# Nanobody mutations against an Amphi-Trp domain-containing protein

The target was an Amphi-Trp domain-containing protein from a SAR202 cluster bacterium: MNTSDSNEKSKVDSEFQKYSLVGSPFKDQLKELDRLIEKTKSGTNIQIETDQENLIAIAPMKAMQGKLKCSISKSETNNWLLKLKIN

Starting nanobody, numbered sequentially along the chain: EVQLQASGGGFVQPGGSLRLSCAASGATSGPYVMGWFRQAPGKEREFVSAISWSERYPHYYADSVKGRFTISRDNSKNTVYLQMNSLRAEDTATYYCAWVPIGIDEDAPNYWGQGTQVTVSS

Co-folded model of the target and the binder:
């Protein structure tokens, strides 16, 4: 049932736990990114929305160091989406 | 597909300097991050430095190399450089450059170069 999907409206996203850092200062977003990277290493796929382009420049390198995959795309609200998962 | 060619490694005495280069070719259009990692024998690969596609953003350095290493870029050649000054024995490692494409929502690969050896020894 692909659509048990919808009570999991986030079901398309159910393999990723979603976090938003929008509005937080860059330094706080960096700290949270580090925490979420550690959480991803524990087996949880993580999606992060950020309004900080600086975070987009750093996150891929931190993920690569941790042997994680990091993919980055634009959100519908013109923010950035980071998706982290085990490689 | 991106190909990375790292060069500039060698043997140097403590206190010496080396300049590494990493040239990127292939599908290199669009936003990206490039950087350097290193791996010493028996140790895990560690982050050294990174630079983004935008001149707006500061360069990033691991604490162990701040003040001694400088990352820079030549946009006309898609080449990133790592100037390494005041080298110490602990900087001995294979240095790898990396390329990360930005703006892709699927399992786009990250790219690694083959590495170049830096040996700091008296």
């Amino acid at each position: 049932m692909n659509t048990s999907d919808s009570n999991e409206k986030s079901k398309v996203d159910s393999e990723f736990q979603k976090y938003s850092l929008v509005g937080s200062p860059f330094k706080d977003q960096l700290k949270e990114l580090d925490r979420l990277i550690e959480k991803t290493k524990s087996g949880t796929n993580i999606q992060i929305e950020t309004d900080q382009e600086n975070l987009i420049a750093i996150a891929p390198m931190k993920a690569m160091q941790g042997k994680l995959k990091c993919s980055i795309s634009k959100s519908e609200t013109n923010n950035w989406l980071l998706k982290l998962k085990i490689n | 597909e991106v190909q990375l060619q790292a060069s500039g490694g060698g043997f140097v005495q403590p206190g010496g300097s080396l300049r590494l280069s990493c040239a990127a070719s292939g599908a290199t259009s669009g936003p990206y991050v490039m950087g350097w990692f290193r791996q010493a024998p028996g140790k895990e690969r560690e982050f050294v430095s990174a630079i983004s596609w935008s001149e707006r953003y500061p360069h990033y350095y691991a604490d162990s190399v701040k003040g001694r290493f400088t990352i820079s870029r030549d946009n006309s050649k898609n080449t990133v450089y790592l100037q390494m000054n005041s080298l110490r024995a602990e900087d001995t490692a294979t240095y790898y450059c990396a390329w990360v494409p930005i703006g892709i929502d699927e399992d786009a690969p990250n790219y690694w170069g083959q590495g170049t050896q830096v040996t700091v020894s008296s």

All structures and changes in binding described here were predicted by a computational model, not measured.

## D107E and N110D

In the starting design, the first reference, CDR3 residue D107 grazed target K69 and K85, and N110 packed against target M64. Predicted affinity was essentially unchanged. E107 found no stable partner, while D110 and binder A98 lost packing on M64, apparently at little cost.

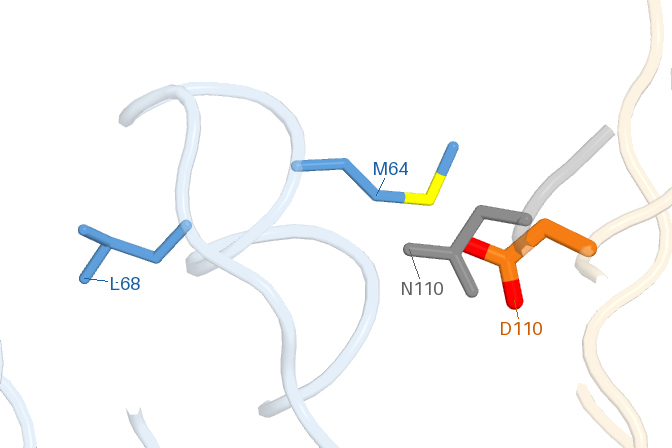
N110D near target M64 and L68, with the old side chain gray, the new one orange and target residues blue. Throughout, dashed lines are the polar contacts of just the one model drawn; a bond that most other predictions lack is treated as absent in the text.

## V33T, W53S, Y57P and P101F

V33 in CDR1 lay against target A57 and M61. In CDR2, W53 and Y57 both touched target E53, with Y57 hydrogen-bonding to it and reaching target N54. P101 in CDR3 had no lasting contact. The variant ranked about level with the reference. T33 kept valine's contacts, while S53, P57 and F101 made none. New contacts from binder R45, A50 and P58 may have compensated.

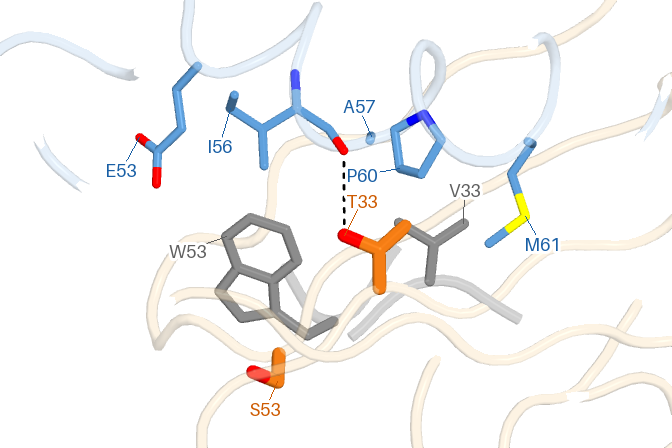
V33T and W53S with target E53, I56, A57, P60 and M61.

## W53S, P58F, D105G and D107E

Binder W53 rested on target E53, P58 brushed target N54, D107 skimmed two target lysines, and D105 had no stable partner. The prediction hardly moved. F58 packed against target E53 and A57, and E107 against target K69, perhaps offsetting contacts lost at binder positions 53 and 57.

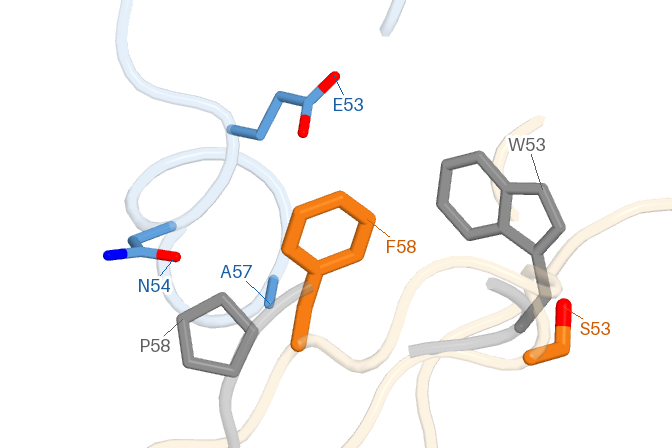
P58F and W53S near target E53, N54 and A57, with the old binder overlaid on the new pose.

## V33W and D107M

V33 sat against target A57 and M61, while D107 only grazed target K69 and K85. Predicted affinity decreased, and the model could not place the binder reliably. Tryptophan may be too large to fit against the helix, although D107M was not tested separately.

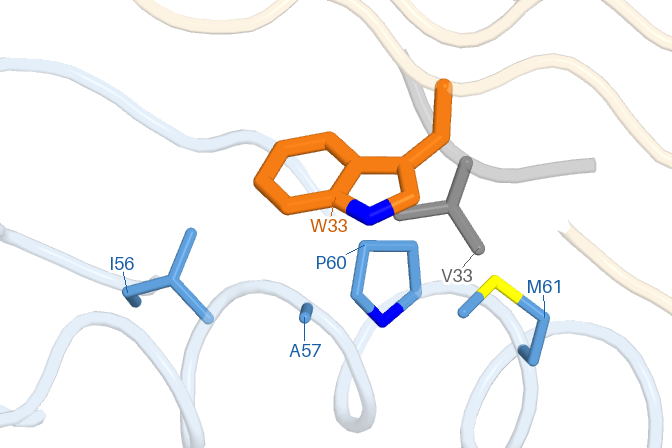
V33W beside target I56, A57, P60 and M61.

## D105E and N110D

Of these two CDR3 residues, only N110 had a steady partner, target M64. The variant came out about even. E105 stayed free and D110 kept the packing, as might be expected from its resemblance to asparagine in shape.

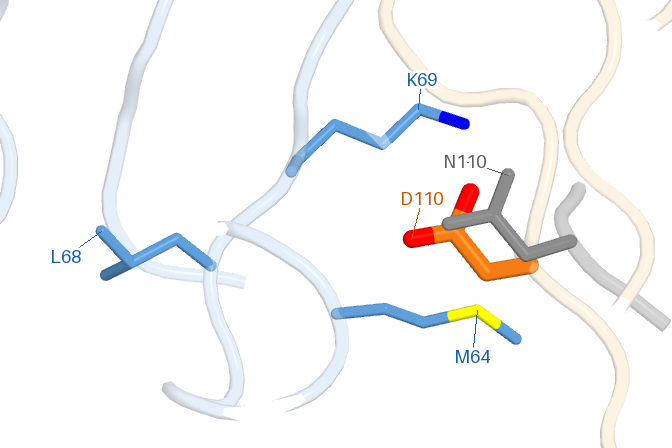
N110D with target M64, L68 and K69.

## G35F

G35 in CDR1 lay just within reach of target M61. With phenylalanine there, the nanobody was less likely to bind, by the model. No reliable pose emerged, suggesting that this site has little room for a ring.

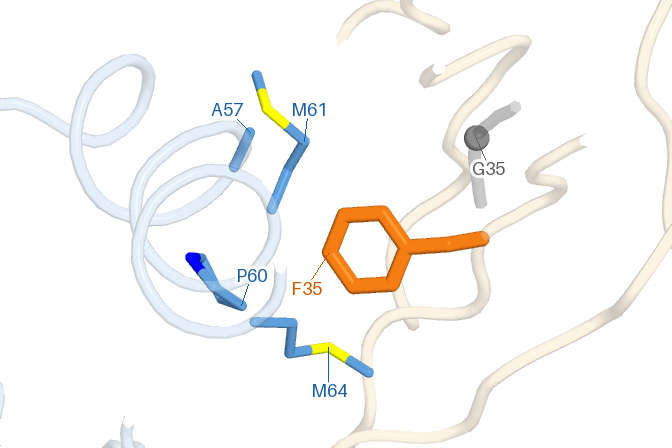
G35F facing target A57, P60, M61 and M64.

## W53R

Binder W53 leaned on target E53. Arginine left predicted affinity about where it was, so the starting design remained the reference. Despite its complementary charge, R53 formed no lasting contact. Gains elsewhere, including a backbone hydrogen bond from binder A108 to target K69, may have balanced the loss.

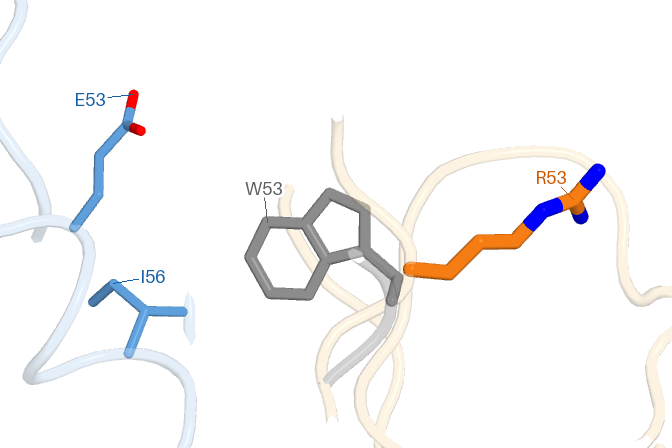
W53R near target E53 and I56.

## P58Y and A108S

P58 in CDR2 brushed target N54, and A108 in CDR3 had no steady contact. This variant came out ahead in the prediction and became the reference. Y58 took over from binder Y57 in packing against target E53 and N54, and binder S54 replaced Y57 as the hydrogen-bond partner of E53. S108 only grazed target K69 and S71. The contacts point toward the tyrosine, but neither mutation was isolated.

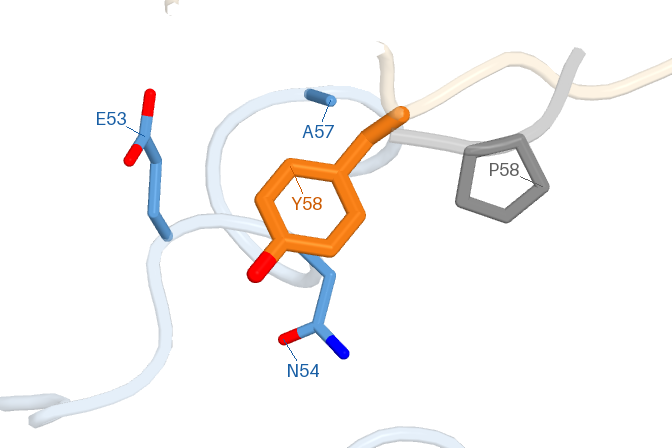
P58Y against target E53, N54 and A57.

## M34S

M34 in CDR1 made marginal contact with target M61. Predicted affinity increased, and M34S was carried forward. S34 touched M61 just as lightly, and a salt bridge between binder E44 and target K67 disappeared, so the contacts do not explain the gain.

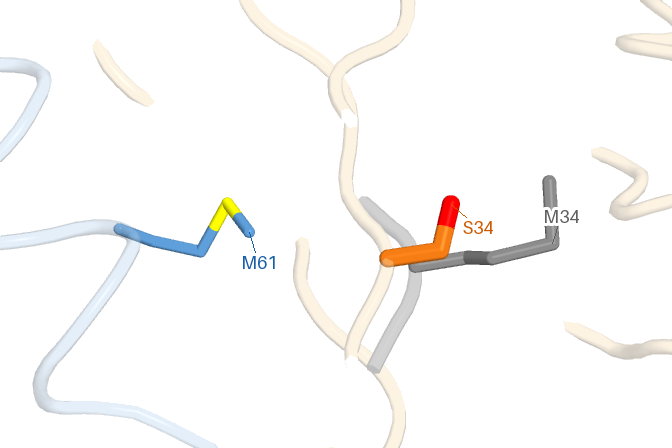
M34S beside target M61.

## V33T, S54G, E106A and N110A

V33 packed against target A57 and P60, and S54 hydrogen-bonded to target E53. E106 made a backbone hydrogen bond to target S71 and a salt bridge with target K83, while N110 engaged target M64 and the C70 backbone. The variant ranked far worse. T33 gained a hydrogen bond to the A57 backbone, but the other three positions lost their polar links, and binder W53 lost its packing. Together these losses probably outweighed the gains.

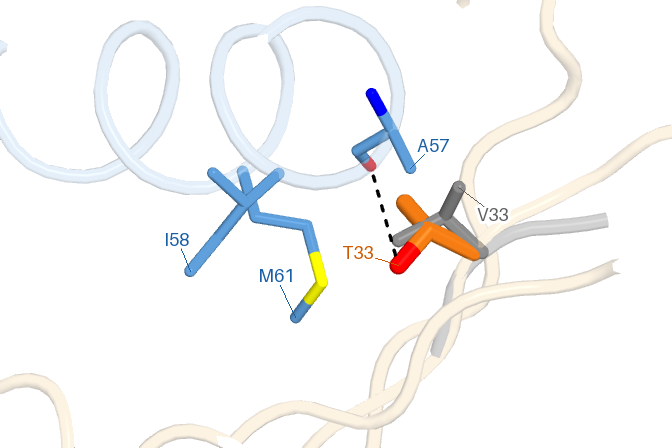
V33T near target A57, I58 and M61, with the old binder overlaid on the new pose.

## V100T

V100 in CDR3 lay against target P60 and I72. The prediction was about the same, and the reference kept valine. T100 packed against target P60 and M61, probably tolerated because threonine is close to valine in size and shape.

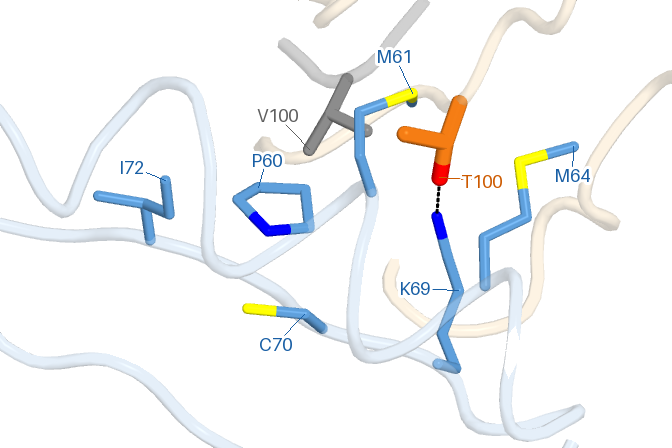
V100T among target P60, M61, M64 and I72.

## V100I

The same valine, touching target P60 and I72, became isoleucine. This variant came out behind in the prediction. I100 reached target P60, M61 and M64, but binder D107 and N110 lost their hydrogen bonds to target K69 and C70. The extra bulk may have nudged CDR3 away from that strand.

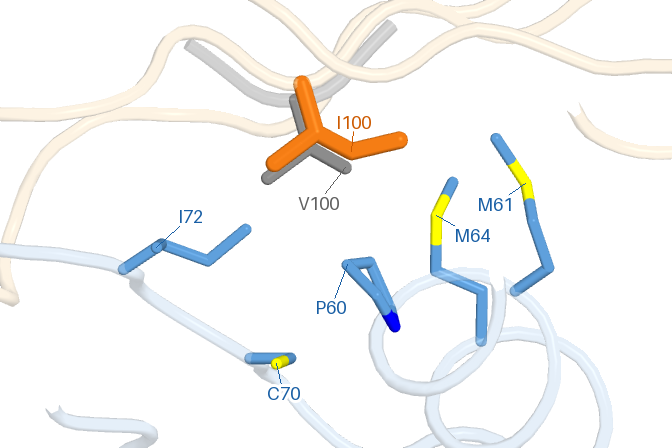
V100I among target P60, M61, M64, C70 and I72.

## R56K

R56 in CDR2 formed a salt bridge with target E53. Lysine made no clear difference to predicted affinity. K56 had no stable contact, which suggests that the bridge contributed little.

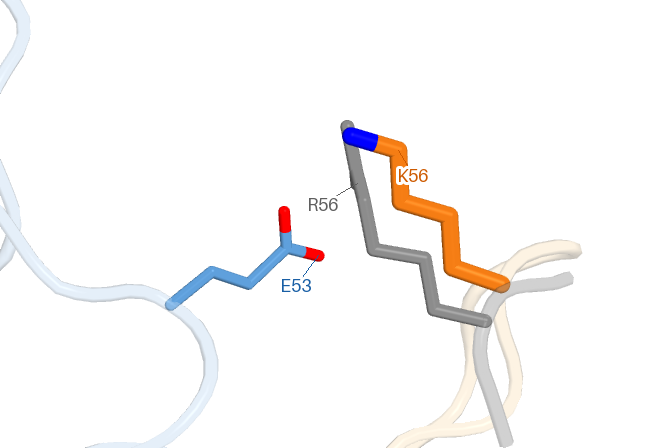
R56K near target E53.

## D107E

In the reference, D107 made a backbone hydrogen bond to target K69 and a salt bridge with target K85. The ranking held steady. E107 lost both and merely brushed K69. Such polar contacts may be worth little when water can replace them.

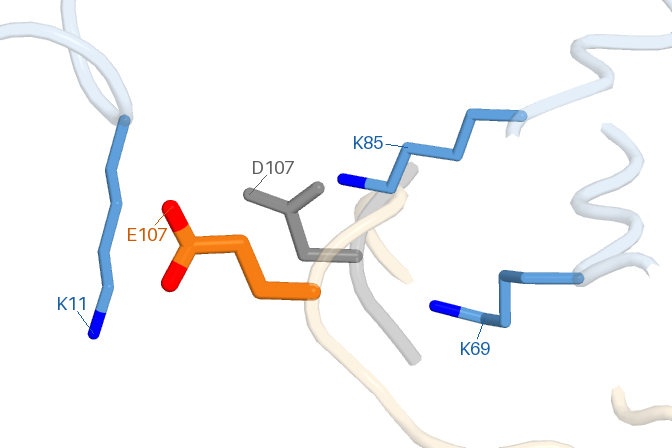
D107E with target K11, K69 and K85.

## S54N, I102T, N110R and Y111K

S54 hydrogen-bonded to target E53, and I102 packed against target I72. N110 engaged target M64 and the C70 backbone, and Y111 grazed M64. Predicted affinity decreased sharply. R110 and K111 preserved the old contacts, but binder positions 54 and 102 disengaged, and V100 also left I72. Lost hydrophobic packing is one plausible cause, and added positive charge near a lysine-bearing strand is another.

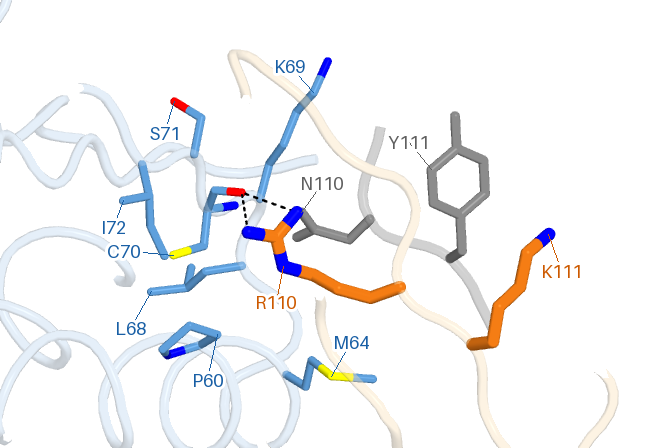
N110R and Y111K near target P60, M64 and L68 through I72.

## S34D, G35Y, S54L and Y58G

S34 and G35 lightly touched target M61, S54 hydrogen-bonded to target E53, and Y58 covered target E53 and N54. By the model, this variant was much less likely to bind. Y35 packed against the helix and hydrogen-bonded to the backbone of target I56 and A57, while L54 met target E53 and W80. However, D34 and G58 had no steady contacts, and binder V33 and W53 lost packing. The new ring may have displaced its neighbors, compounding the removal of Y58.

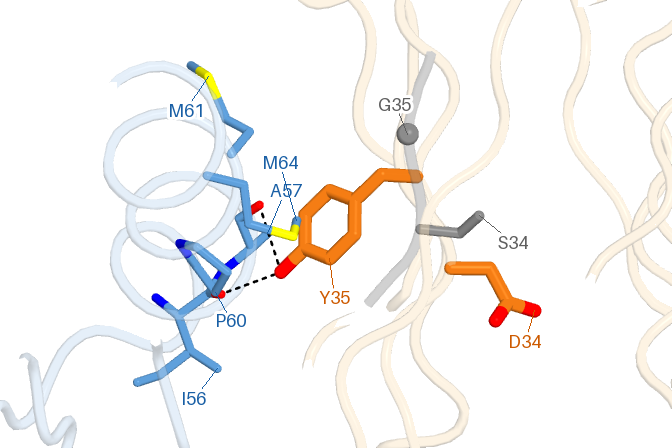
G35Y and S34D facing target I56, A57, P60, M61 and M64.

## V33T, V100T, P101L and N110G

V33 packed against target A57 and P60, and V100 against target P60 and I72. P101 skimmed I72, while N110 held target M64 and the C70 backbone. The variant ranked better and became the reference.

The pose shifted. T33 hydrogen-bonded to the A57 backbone and T100 packed against target P60, M61 and M64, while L101 and G110 made only glancing contacts. Binder Y58 gained a hydrogen bond to target E53, I102 moved onto A57 and P60, and W53 left target I56 and W80. Earlier variants containing V33T or V100T had brought no gain, so the benefit may reflect a reshaping of CDR3 by the combined mutations.

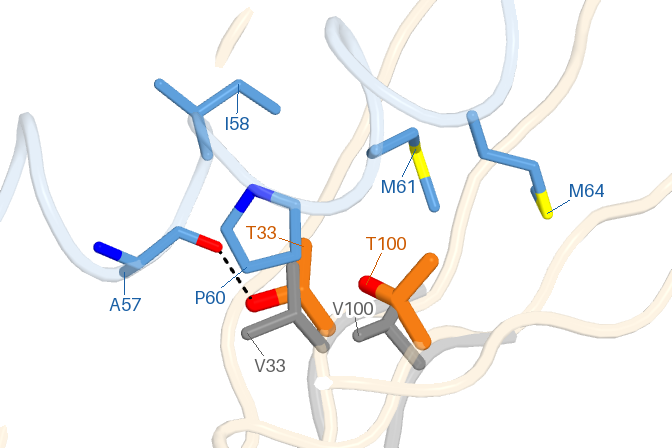
V100T and V33T near target A57, I58, P60, M61 and M64, with the old binder overlaid on the new pose.

## Y58F

Binder Y58 packed against target E53 and N54 and hydrogen-bonded to E53. Removing its hydroxyl decreased predicted affinity. F58 settled against target F26 and N54 instead, binder Y60 lost its hydrogen bond to the N54 backbone, and binder K66 approached the like-charged target K27. The hydroxyl probably helped hold this edge of the interface in place.

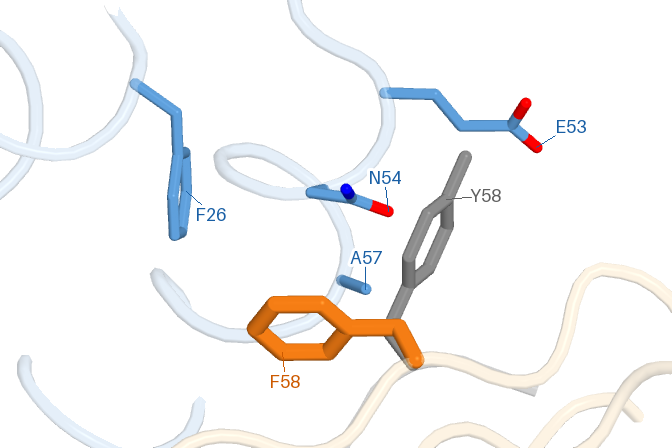
Y58F with target F26, E53, N54 and A57.

## S34D, I104V, G110A and Y111R

I104 in CDR3 packed against target I72 and W80. S34 grazed target M61, and G110 and Y111 grazed target M64. The variant came out far behind in the prediction. A110 gained packing on M64, but the shorter V104 only brushed target I72 and S73, and binder I102 left target P60. Weaker hydrophobic packing may be responsible, though the two new charges could also have contributed.

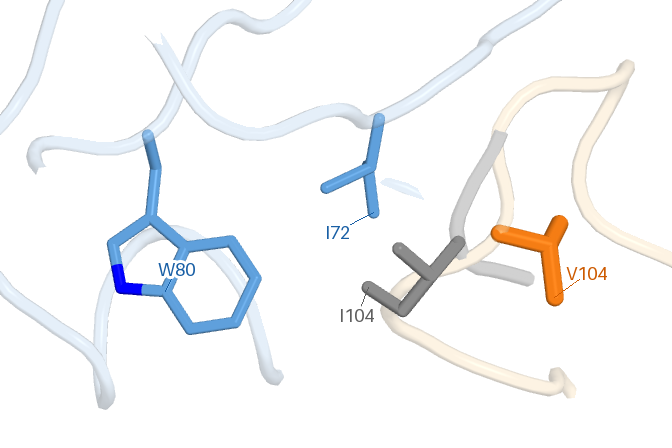
I104V beside target I72 and W80.

## V33T, M34S, P58Y, V100T, P101L, A108S and N110G together

The best design carried these seven mutations and ranked far better than the start, with a confidently predicted interface: EVQLQASGGGFVQPGGSLRLSCAASGATSGPYTSGWFRQAPGKEREFVSAISWSERYYHYYADSVKGRFTISRDNSKNTVYLQMNSLRAEDTATYYCAWTLIGIDEDSPGYWGQGTQVTVSS

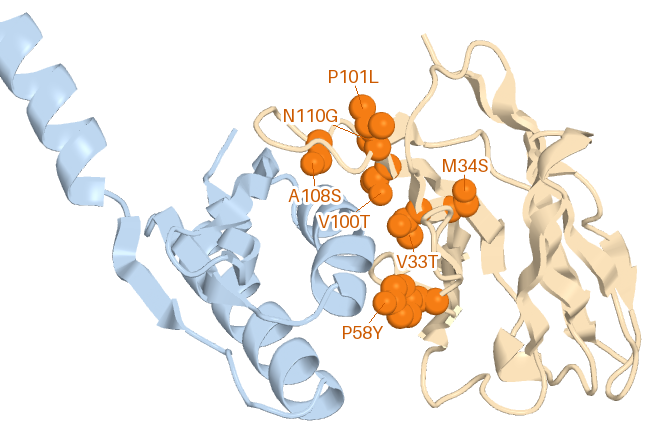
The whole final complex, with the target pale blue, the binder pale orange and side chains that differ from the start as orange spheres.

The predictions favored a binder that covered both the target's helix from E53 to Q65 and its strand around C70 and I72. On the helix, compact side chains suited binder positions 33 and 100, with T33 bonding to the backbone of target A57 and T100 meeting target P60, M61 and M64. Binder A98, I102 and the framework aromatics F37, F47, Y60 and W112 supplied the surrounding packing. At binder position 58, tyrosine, able to hydrogen-bond to target E53, was preferred to phenylalanine. Serine was preferred to methionine at 34, for unclear reasons.

Along the strand, binder D105 and S108 paired backbone to backbone with target I72 and C70, while hydrophobic I104 covered target I72 and W80. The salt bridges from binder positions 56 and 107 appeared dispensable.

The predictions argued against phenylalanine at binder position 35, isoleucine at 100 and loss of the Y58 hydroxyl. Tryptophan at 33, aspartate at 34, smaller side chains at 102 or 104, and positive charge at 111 also looked unfavorable, but were seen only alongside other mutations.